Biochemist: The starting design is a 65-residue minibinder against an antirestriction protein from Enterobacterales.

The target sequence is: FRDSIPQWVALEPRVFGWMDRLCEDYCGGIWNLYTLNNGGAFMAPEPDDDDDETWVLFNAMNGNRAEMSPEAAGIAACLMTYSHHACRTECYAMTVHYYRLRDYALQHPECSAIMRIID

The binder starts as: SKKEILEILFELMQQVRKMFENGEISPEEAEELFIMILDQMSEVSKQSEEEDGIFFKFRFEFPKQ

Modelled complex:
């Protein structure tokens, strides 16, 4: 039924779905939406009360495992979301957002972990 | 100001979610509107293609599905 499809209709539930898929222990919470100086955007979980928090991500499709901050995990989840949406719908805006976020991720301190997961 | 514009766009994004949940728009319309609003937020935030860093940050609670 249409009421059972809310997870499809907003970009946010797709990002949540990827986070749940990549990080087994993820269970929701507060998120931040970020806009970037290069015109990209991403969403990521806010750490509760520990700025040293790291999460273990595993991508079953490529077999890669990495530890990273909640911010980096959100970047990885958004990159997966943007690329799959662009492929599925041929949406130009999602393609643009994918490359802008990828450029940001390449300069991120946790670039190696992010790229390992999305490889 | 750009920050005030971004706050308005973020509020509009939340209203689109409510409209979909109330059955006022189709799933396809909701997705298109979210992407359009996100694209507008990005255009307001953009300094240059090469500029690094975060322009703005909005805190929200991610709903449980």

How does it sit on the target?

Structural biologist: Every structure and binding change here is computed by a model, not measured. The binder's strand, Phe55 to Phe60, pairs backbone to backbone with target Trp31, Leu33 and Thr35. The loop before it wraps around target Asn37. The binder's second helix lies across target His85, Met94 and His97, while its first helix puts Phe10 against target Leu33 and Arg17 in a salt bridge with target Glu12.

Biochemist: Taking that as the current lead, what does Gly53 to Ser do in the binder's loop?

Structural biologist: Predicted binding is far weaker. Gly53 makes a backbone hydrogen bond with target Asn37, and the serine variant has no reliable placement. Glycine allows backbone angles that other residues resist, so the loop may need that freedom.

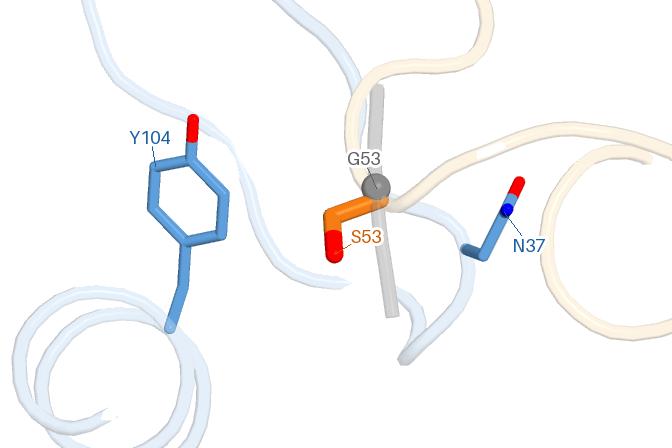
Binder Gly53 to Ser, with the old residue in gray, the new one in orange, and target Asn37 and Tyr104 in blue. Only one of the repeated predictions is pictured each time, with dashes for its possible hydrogen bonds; some don't hold up in repeat predictions, and the text doesn't count them.

Biochemist: What about Gln47 to Tyr in the loop, with Lys57 to Ser in the strand?

Structural biologist: That variant is predicted to bind much worse. Gln47 rests against target Asn37 and bonds to its backbone, while Lys57 lies along target Asn32 and Tyr34. The new contacts are uncertain. Serine may be too short to replace lysine's packing, but either mutation could be responsible.

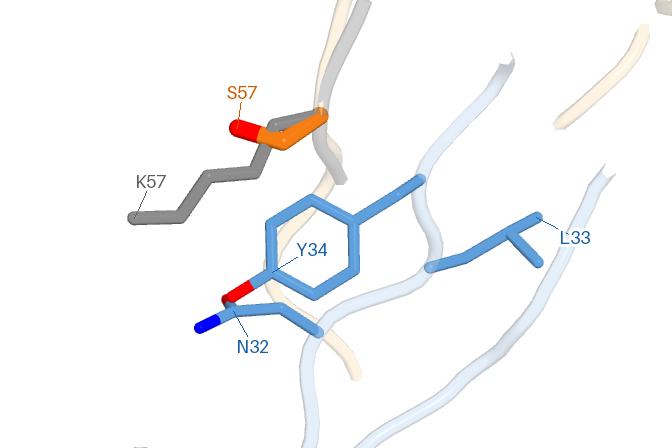
Binder Lys57 to Ser, beside target Asn32, Leu33 and Tyr34.

Biochemist: And Arg59 to Asp, further along the strand?

Structural biologist: Predicted affinity falls sharply. Arg59 touches target Ile30 and forms a salt bridge with target Glu46. No dependable pose emerges for aspartate, but a short acidic side chain would presumably turn that attraction into repulsion.

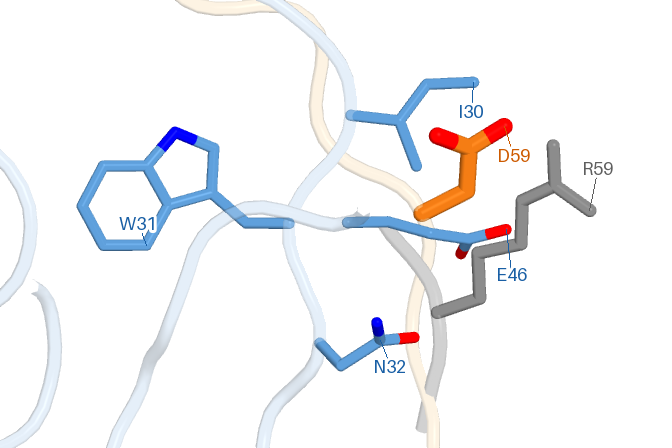
Binder Arg59 to Asp, overlaid on the earlier pose near target Ile30 and Glu46.

Biochemist: How does Glu49 to Arg fare in the loop?

Structural biologist: It is a poorer predicted binder. Glu49 pairs with target Arg100, so the mutation probably brings like charges together, although the variant's arrangement is unresolved.

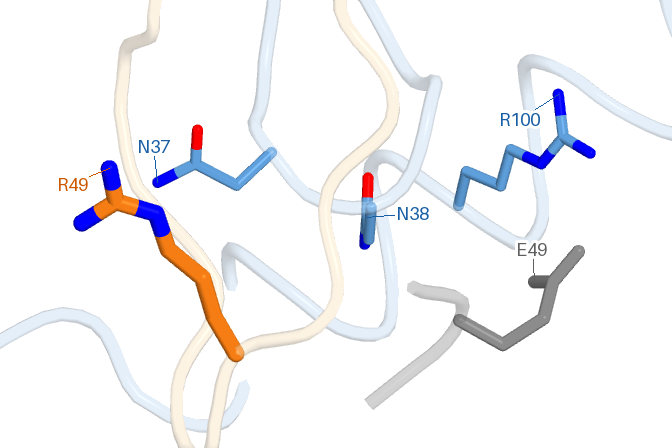
Binder Glu49 to Arg, overlaid on the earlier pose near target Asn37, Asn38 and Arg100.

Biochemist: Suppose Glu49 to Gln comes with Lys57 to Glu?

Structural biologist: The pair is expected to hurt badly. Neutral glutamine cannot keep the salt bridge to target Arg100, and glutamate may cover target Asn32 and Tyr34 less well than lysine. The variant cannot be placed with confidence, and the two effects cannot be separated.

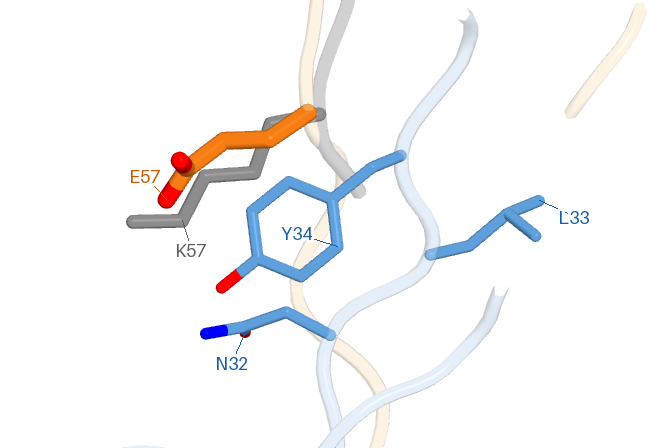
Binder Lys57 to Glu, with target Asn32, Leu33 and Tyr34.

Biochemist: What happens with Ile35 to Leu in the second helix?

Structural biologist: Predicted binding is much weaker. Ile35 sits against target Met94, and where leucine would settle is unclear. Both are hydrophobic and equal in size, which suggests that the position of the branch matters here.

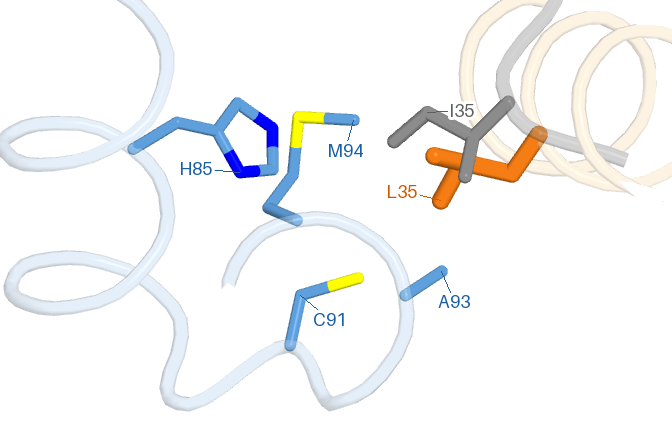
Binder Ile35 to Leu, superimposed on the earlier pose by target His85 and Met94.

Biochemist: In the same helix, what of Leu38 to Ile plus Glu43 to Arg?

Structural biologist: This is a far poorer predicted binder. Leu38 nestles against target Ala41 and His97, while Glu43 only grazes target Arg100. Isoleucine might fit badly, or arginine might repel target Arg100, but there is no trustworthy pose to consult.

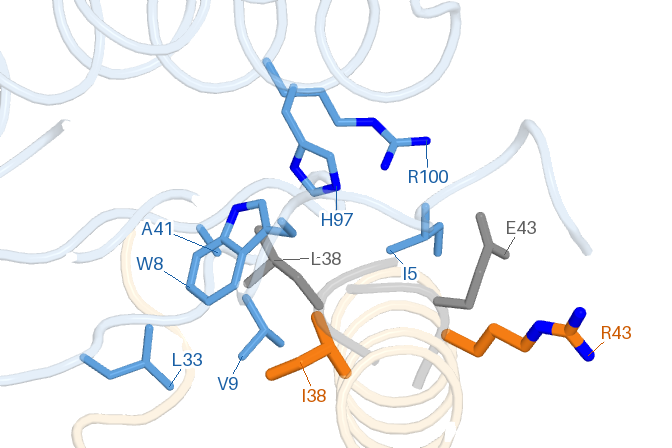
Binder Leu38 to Ile and Glu43 to Arg, with target Ala41, His97 and Arg100.

Biochemist: And Phe60 to Gly, at the end of the strand?

Structural biologist: Predicted affinity falls steeply. Phe60 bonds to the backbone of target Trp31 and fits among target Trp31, Asn32, Leu33 and Met43. The variant's position is uncertain, but losing the ring probably uncovers a largely hydrophobic patch and loosens the strand.

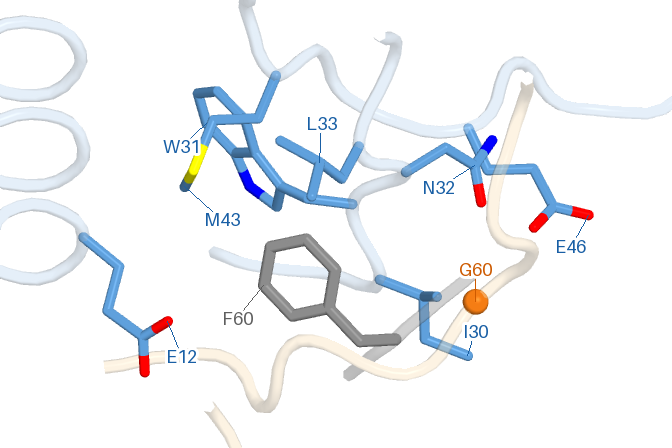
Binder Phe60 to Gly, among target Trp31, Asn32, Leu33 and Met43.

Biochemist: How about Gly53 to Val together with Phe58 to Val?

Structural biologist: The variant is predicted to bind far worse. The original residues make backbone hydrogen bonds, Gly53 with target Asn37 and Phe58 with target Leu33. Valine could make those in principle, yet no convincing complex results. Its branching may strain the loop, though the lost ring could also matter.

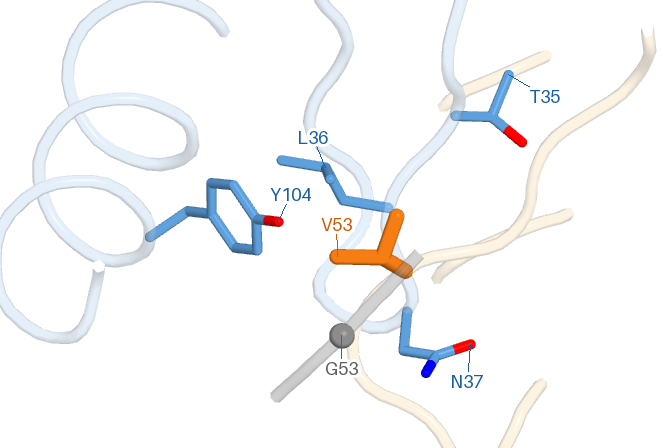
Binder Gly53 to Val, laid over the earlier pose near target Asn37 and Tyr104.

Biochemist: Back in the second helix, what do Glu31 to Tyr and Asp39 to Leu do?

Structural biologist: Together they are expected to hurt. Glu31 hydrogen bonds to target His85 and forms a salt bridge with target Arg88, while Asp39 hardly reaches target His97. The new contacts cannot be assigned, but tyrosine lacks the charge for that bridge, which is one plausible cost.

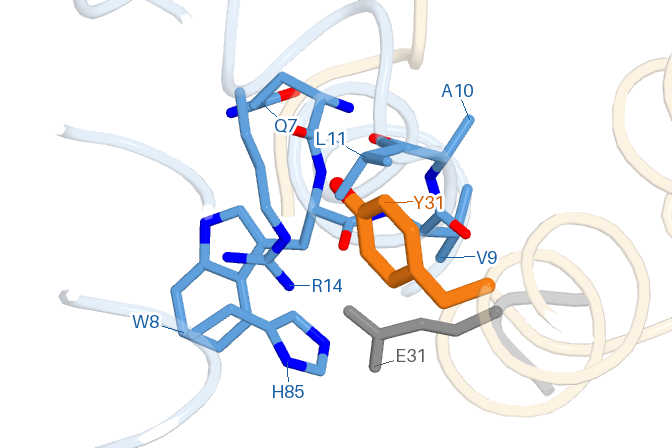
Binder Glu31 to Tyr, overlaid on the earlier pose beside target Leu11, Arg14 and His85.

Biochemist: What about Leu38 to His alone?

Structural biologist: Predicted binding is far weaker. Leucine offers a nonpolar surface to target Ala41 and His97. Histidine gives no settled pose, and I infer that its flat, polar ring suits that space poorly.

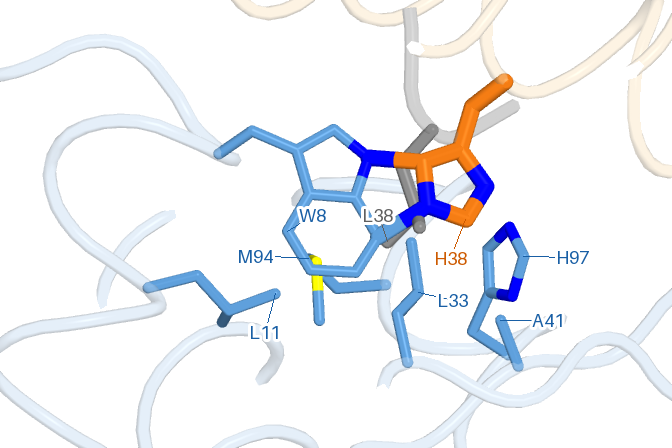
Binder Leu38 to His, with target Ala41, Met94 and His97.

Biochemist: And next door, Asp39 to Thr?

Structural biologist: That variant is predicted to bind better and becomes the current lead. Where aspartate only brushes target His97, threonine hydrogen bonds to it. One helical turn away, binder Glu43 also gains a salt bridge with target Arg100. Both polar contacts plausibly help secure the helix.

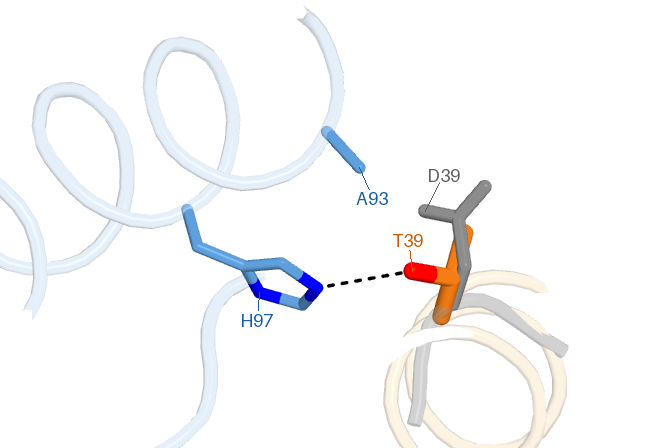
Binder Asp39 to Thr, near target Ala93 and His97.

Biochemist: With Thr39 kept, what follows from Phe34 to Trp in the helix and Phe62 to Pro just beyond the strand?

Structural biologist: Predicted affinity rises, and both mutations join the current lead. Phe34 touches target Glu12, whereas the larger tryptophan also reaches target Leu11 and Met43 and hydrogen bonds to Glu12, as its ring NH allows. Pro62 gives up a backbone bond to target Gly29 but keeps contact with target Phe16 and adds Trp31. Binder Glu61 now meets target Ile30. Tryptophan is a tempting explanation, but neither mutation appears alone.

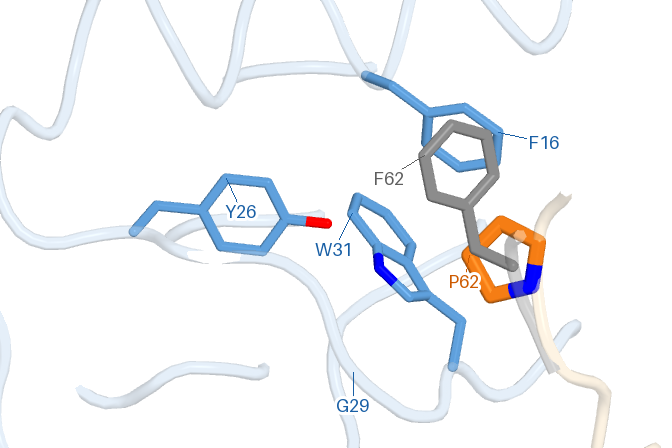
Binder Phe62 to Pro, beside target Phe16, Gly29 and Trp31.

Biochemist: On that background, what does Phe55 to His do at the start of the strand?

Structural biologist: It makes a much poorer predicted binder. The backbone bond to target Thr35 remains, and histidine adds packing against target Leu36 and Asn37, plus a hydrogen bond to the latter. These contacts do not explain the loss.

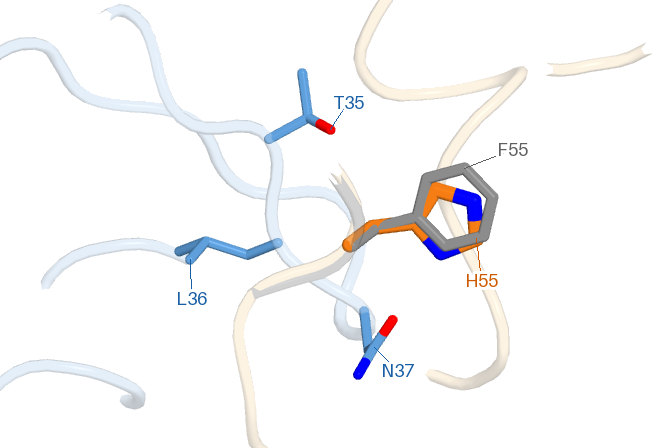
Binder Phe55 to His, with target Thr35, Leu36 and Asn37.

Biochemist: What about Pro27 to Leu, early in the second helix, with Gly53 to Ser?

Structural biologist: Predicted affinity falls a long way. Pro27 touches target Trp8 and Val9, while leucine retains only Val9. Ser53 adds hydrogen bonds to target Asn37, but binder Asp52 loses its own. Binder Glu49 also loses its bridge to target Arg100, and binder Phe20 leaves target Ala10. Serine may disturb the loop, consistent with its earlier result alone, though leucine could contribute.

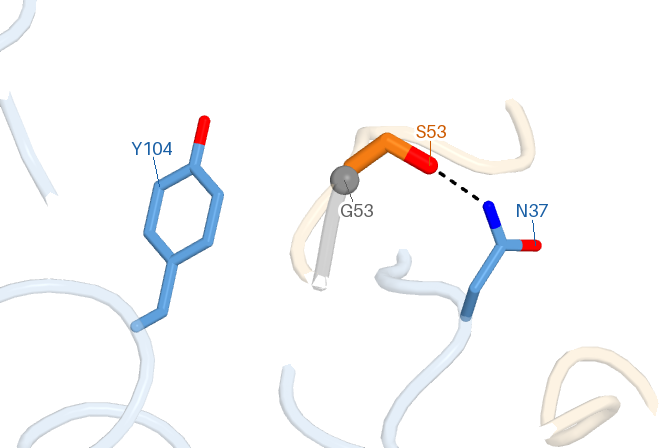
Binder Gly53 to Ser, near target Asn37 and Tyr104.

Biochemist: And Gly53 to Ile with Glu61 to Met, on either side of the strand?

Structural biologist: This variant is predicted to bind much worse. Ile53 keeps the backbone bond to target Asn37 and reaches target Tyr104, while Met61 touches target Gly29 as well as Ile30. However, binder Gln47 loses its hold on target Asn37, and binder Trp34 its hydrogen bond to target Glu12. A side chain at position 53 may again distort the loop, but its share is not isolated.

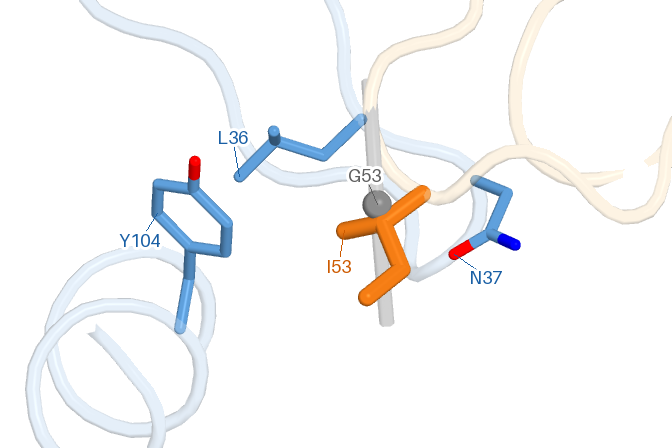
Binder Gly53 to Ile, with target Leu36, Asn37 and Tyr104.

Biochemist: How does Gly53 to Ser behave alongside Arg59 to Met?

Structural biologist: The combination is expected to hurt greatly. Ser53 stays bonded to target Asn37 and touches target Tyr104. Met59 still meets target Ile30 but loses the salt bridge to target Glu46, which binder Lys57 picks up. Binder Trp34 gains contact with target Ala10 while losing its bond to target Glu12. In the binder's loop, Gln47's packing and Ser48's backbone bond with target Asn37 both disappear, so loop and strand may each pay a price.

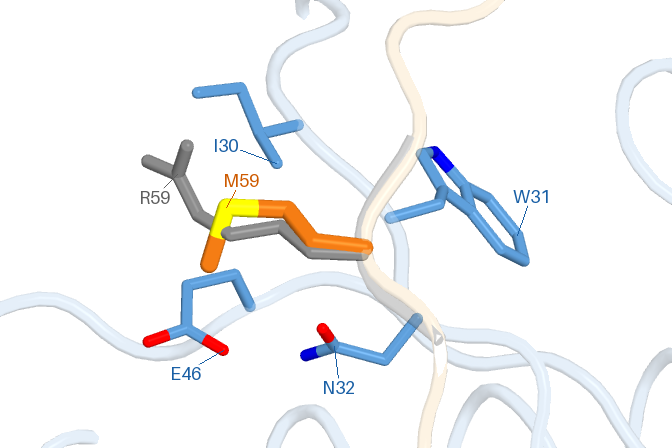
Binder Arg59 to Met, beside target Ile30 and Glu46.

Biochemist: What does Ala30 to Ser do in the second helix?

Structural biologist: Predicted binding is stronger, so Ser30 is carried into the current lead. Alanine and serine both just skim target Ala10. The added hydroxyl has no evident partner on the target, so the contacts leave this gain unexplained.

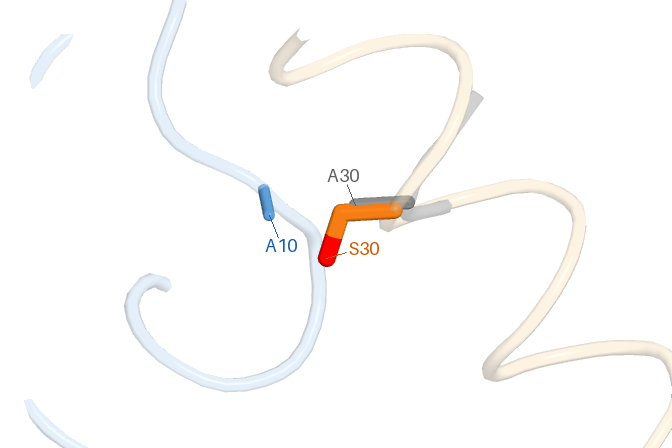
Binder Ala30 to Ser, near target Ala10.

Biochemist: And Ser42 to Glu, further along that helix?

Structural biologist: Predicted affinity falls heavily. Ser42 hydrogen bonds to the backbone of target Gly39. The variant has no reliable pose, but glutamate is longer and charged, and probably cannot fit so close to the target's backbone.

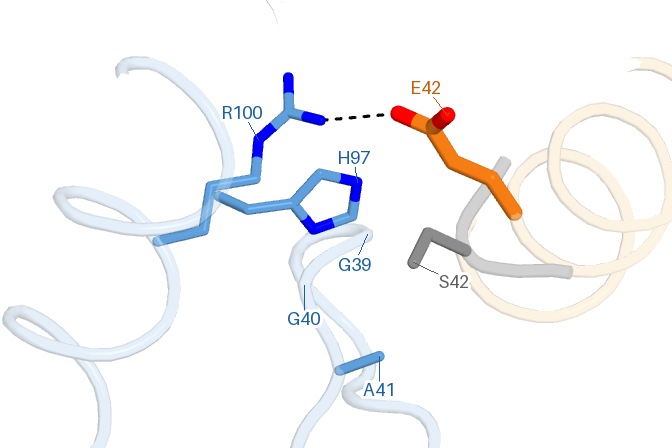
Binder Ser42 to Glu, with target Gly39, Gly40 and Ala41.

Biochemist: Which design comes out best overall?

Structural biologist: The one carrying Ala30 to Ser, Phe34 to Trp, Asp39 to Thr and Phe62 to Pro. It is predicted to bind far better than the starting design, and its interface is modelled with confidence.

Its sequence is: SKKEILEILFELMQQVRKMFENGEISPEESEELWIMILTQMSEVSKQSEEEDGIFFKFRFEPPKQ

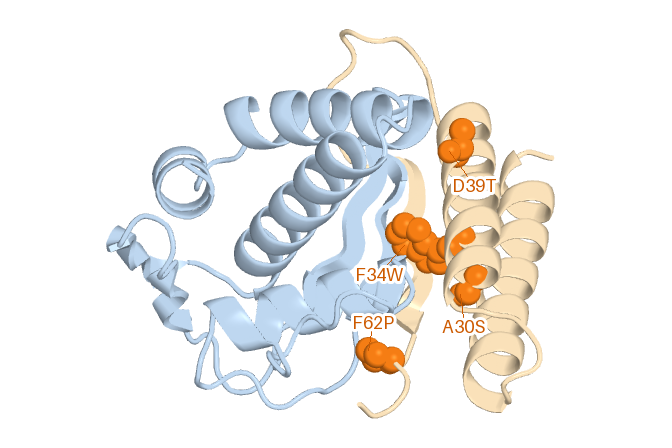
The whole final complex, with the target in pale blue, the binder in pale orange and the side chains that differ from the start as orange spheres.

Biochemist: So what does this target want from a binder?

Structural biologist: The predictions favor a strand paired along target Trp31 to Thr35, with phenylalanine at binder positions 55 and 60 and a positive Arg59 facing target Glu46. Lys57 seems worth keeping, though it changes only alongside other mutations. In the binder's loop, they favor Gly53 beside target Asn37 and an acidic Glu49 opposite target Arg100.

On the second helix, they favor the particular hydrophobic shapes of Ile35 and Leu38, with small hydroxyl side chains at positions 39 and 42 to bond with target His97 and Gly39. Binder Trp34 and Pro62 are favored as a pair, Ser30 is favored for no visible reason, and Glu31 is a reasonable partner to keep for target His85.

They argue against a side chain at binder position 53, charge reversal at 49 or 59, a polar ring at 38 or 55, a long acidic residue at 42, and stripping the ring from 60. Extra local contacts alone are a poor guide, since several variants gain them while predicted binding becomes much weaker.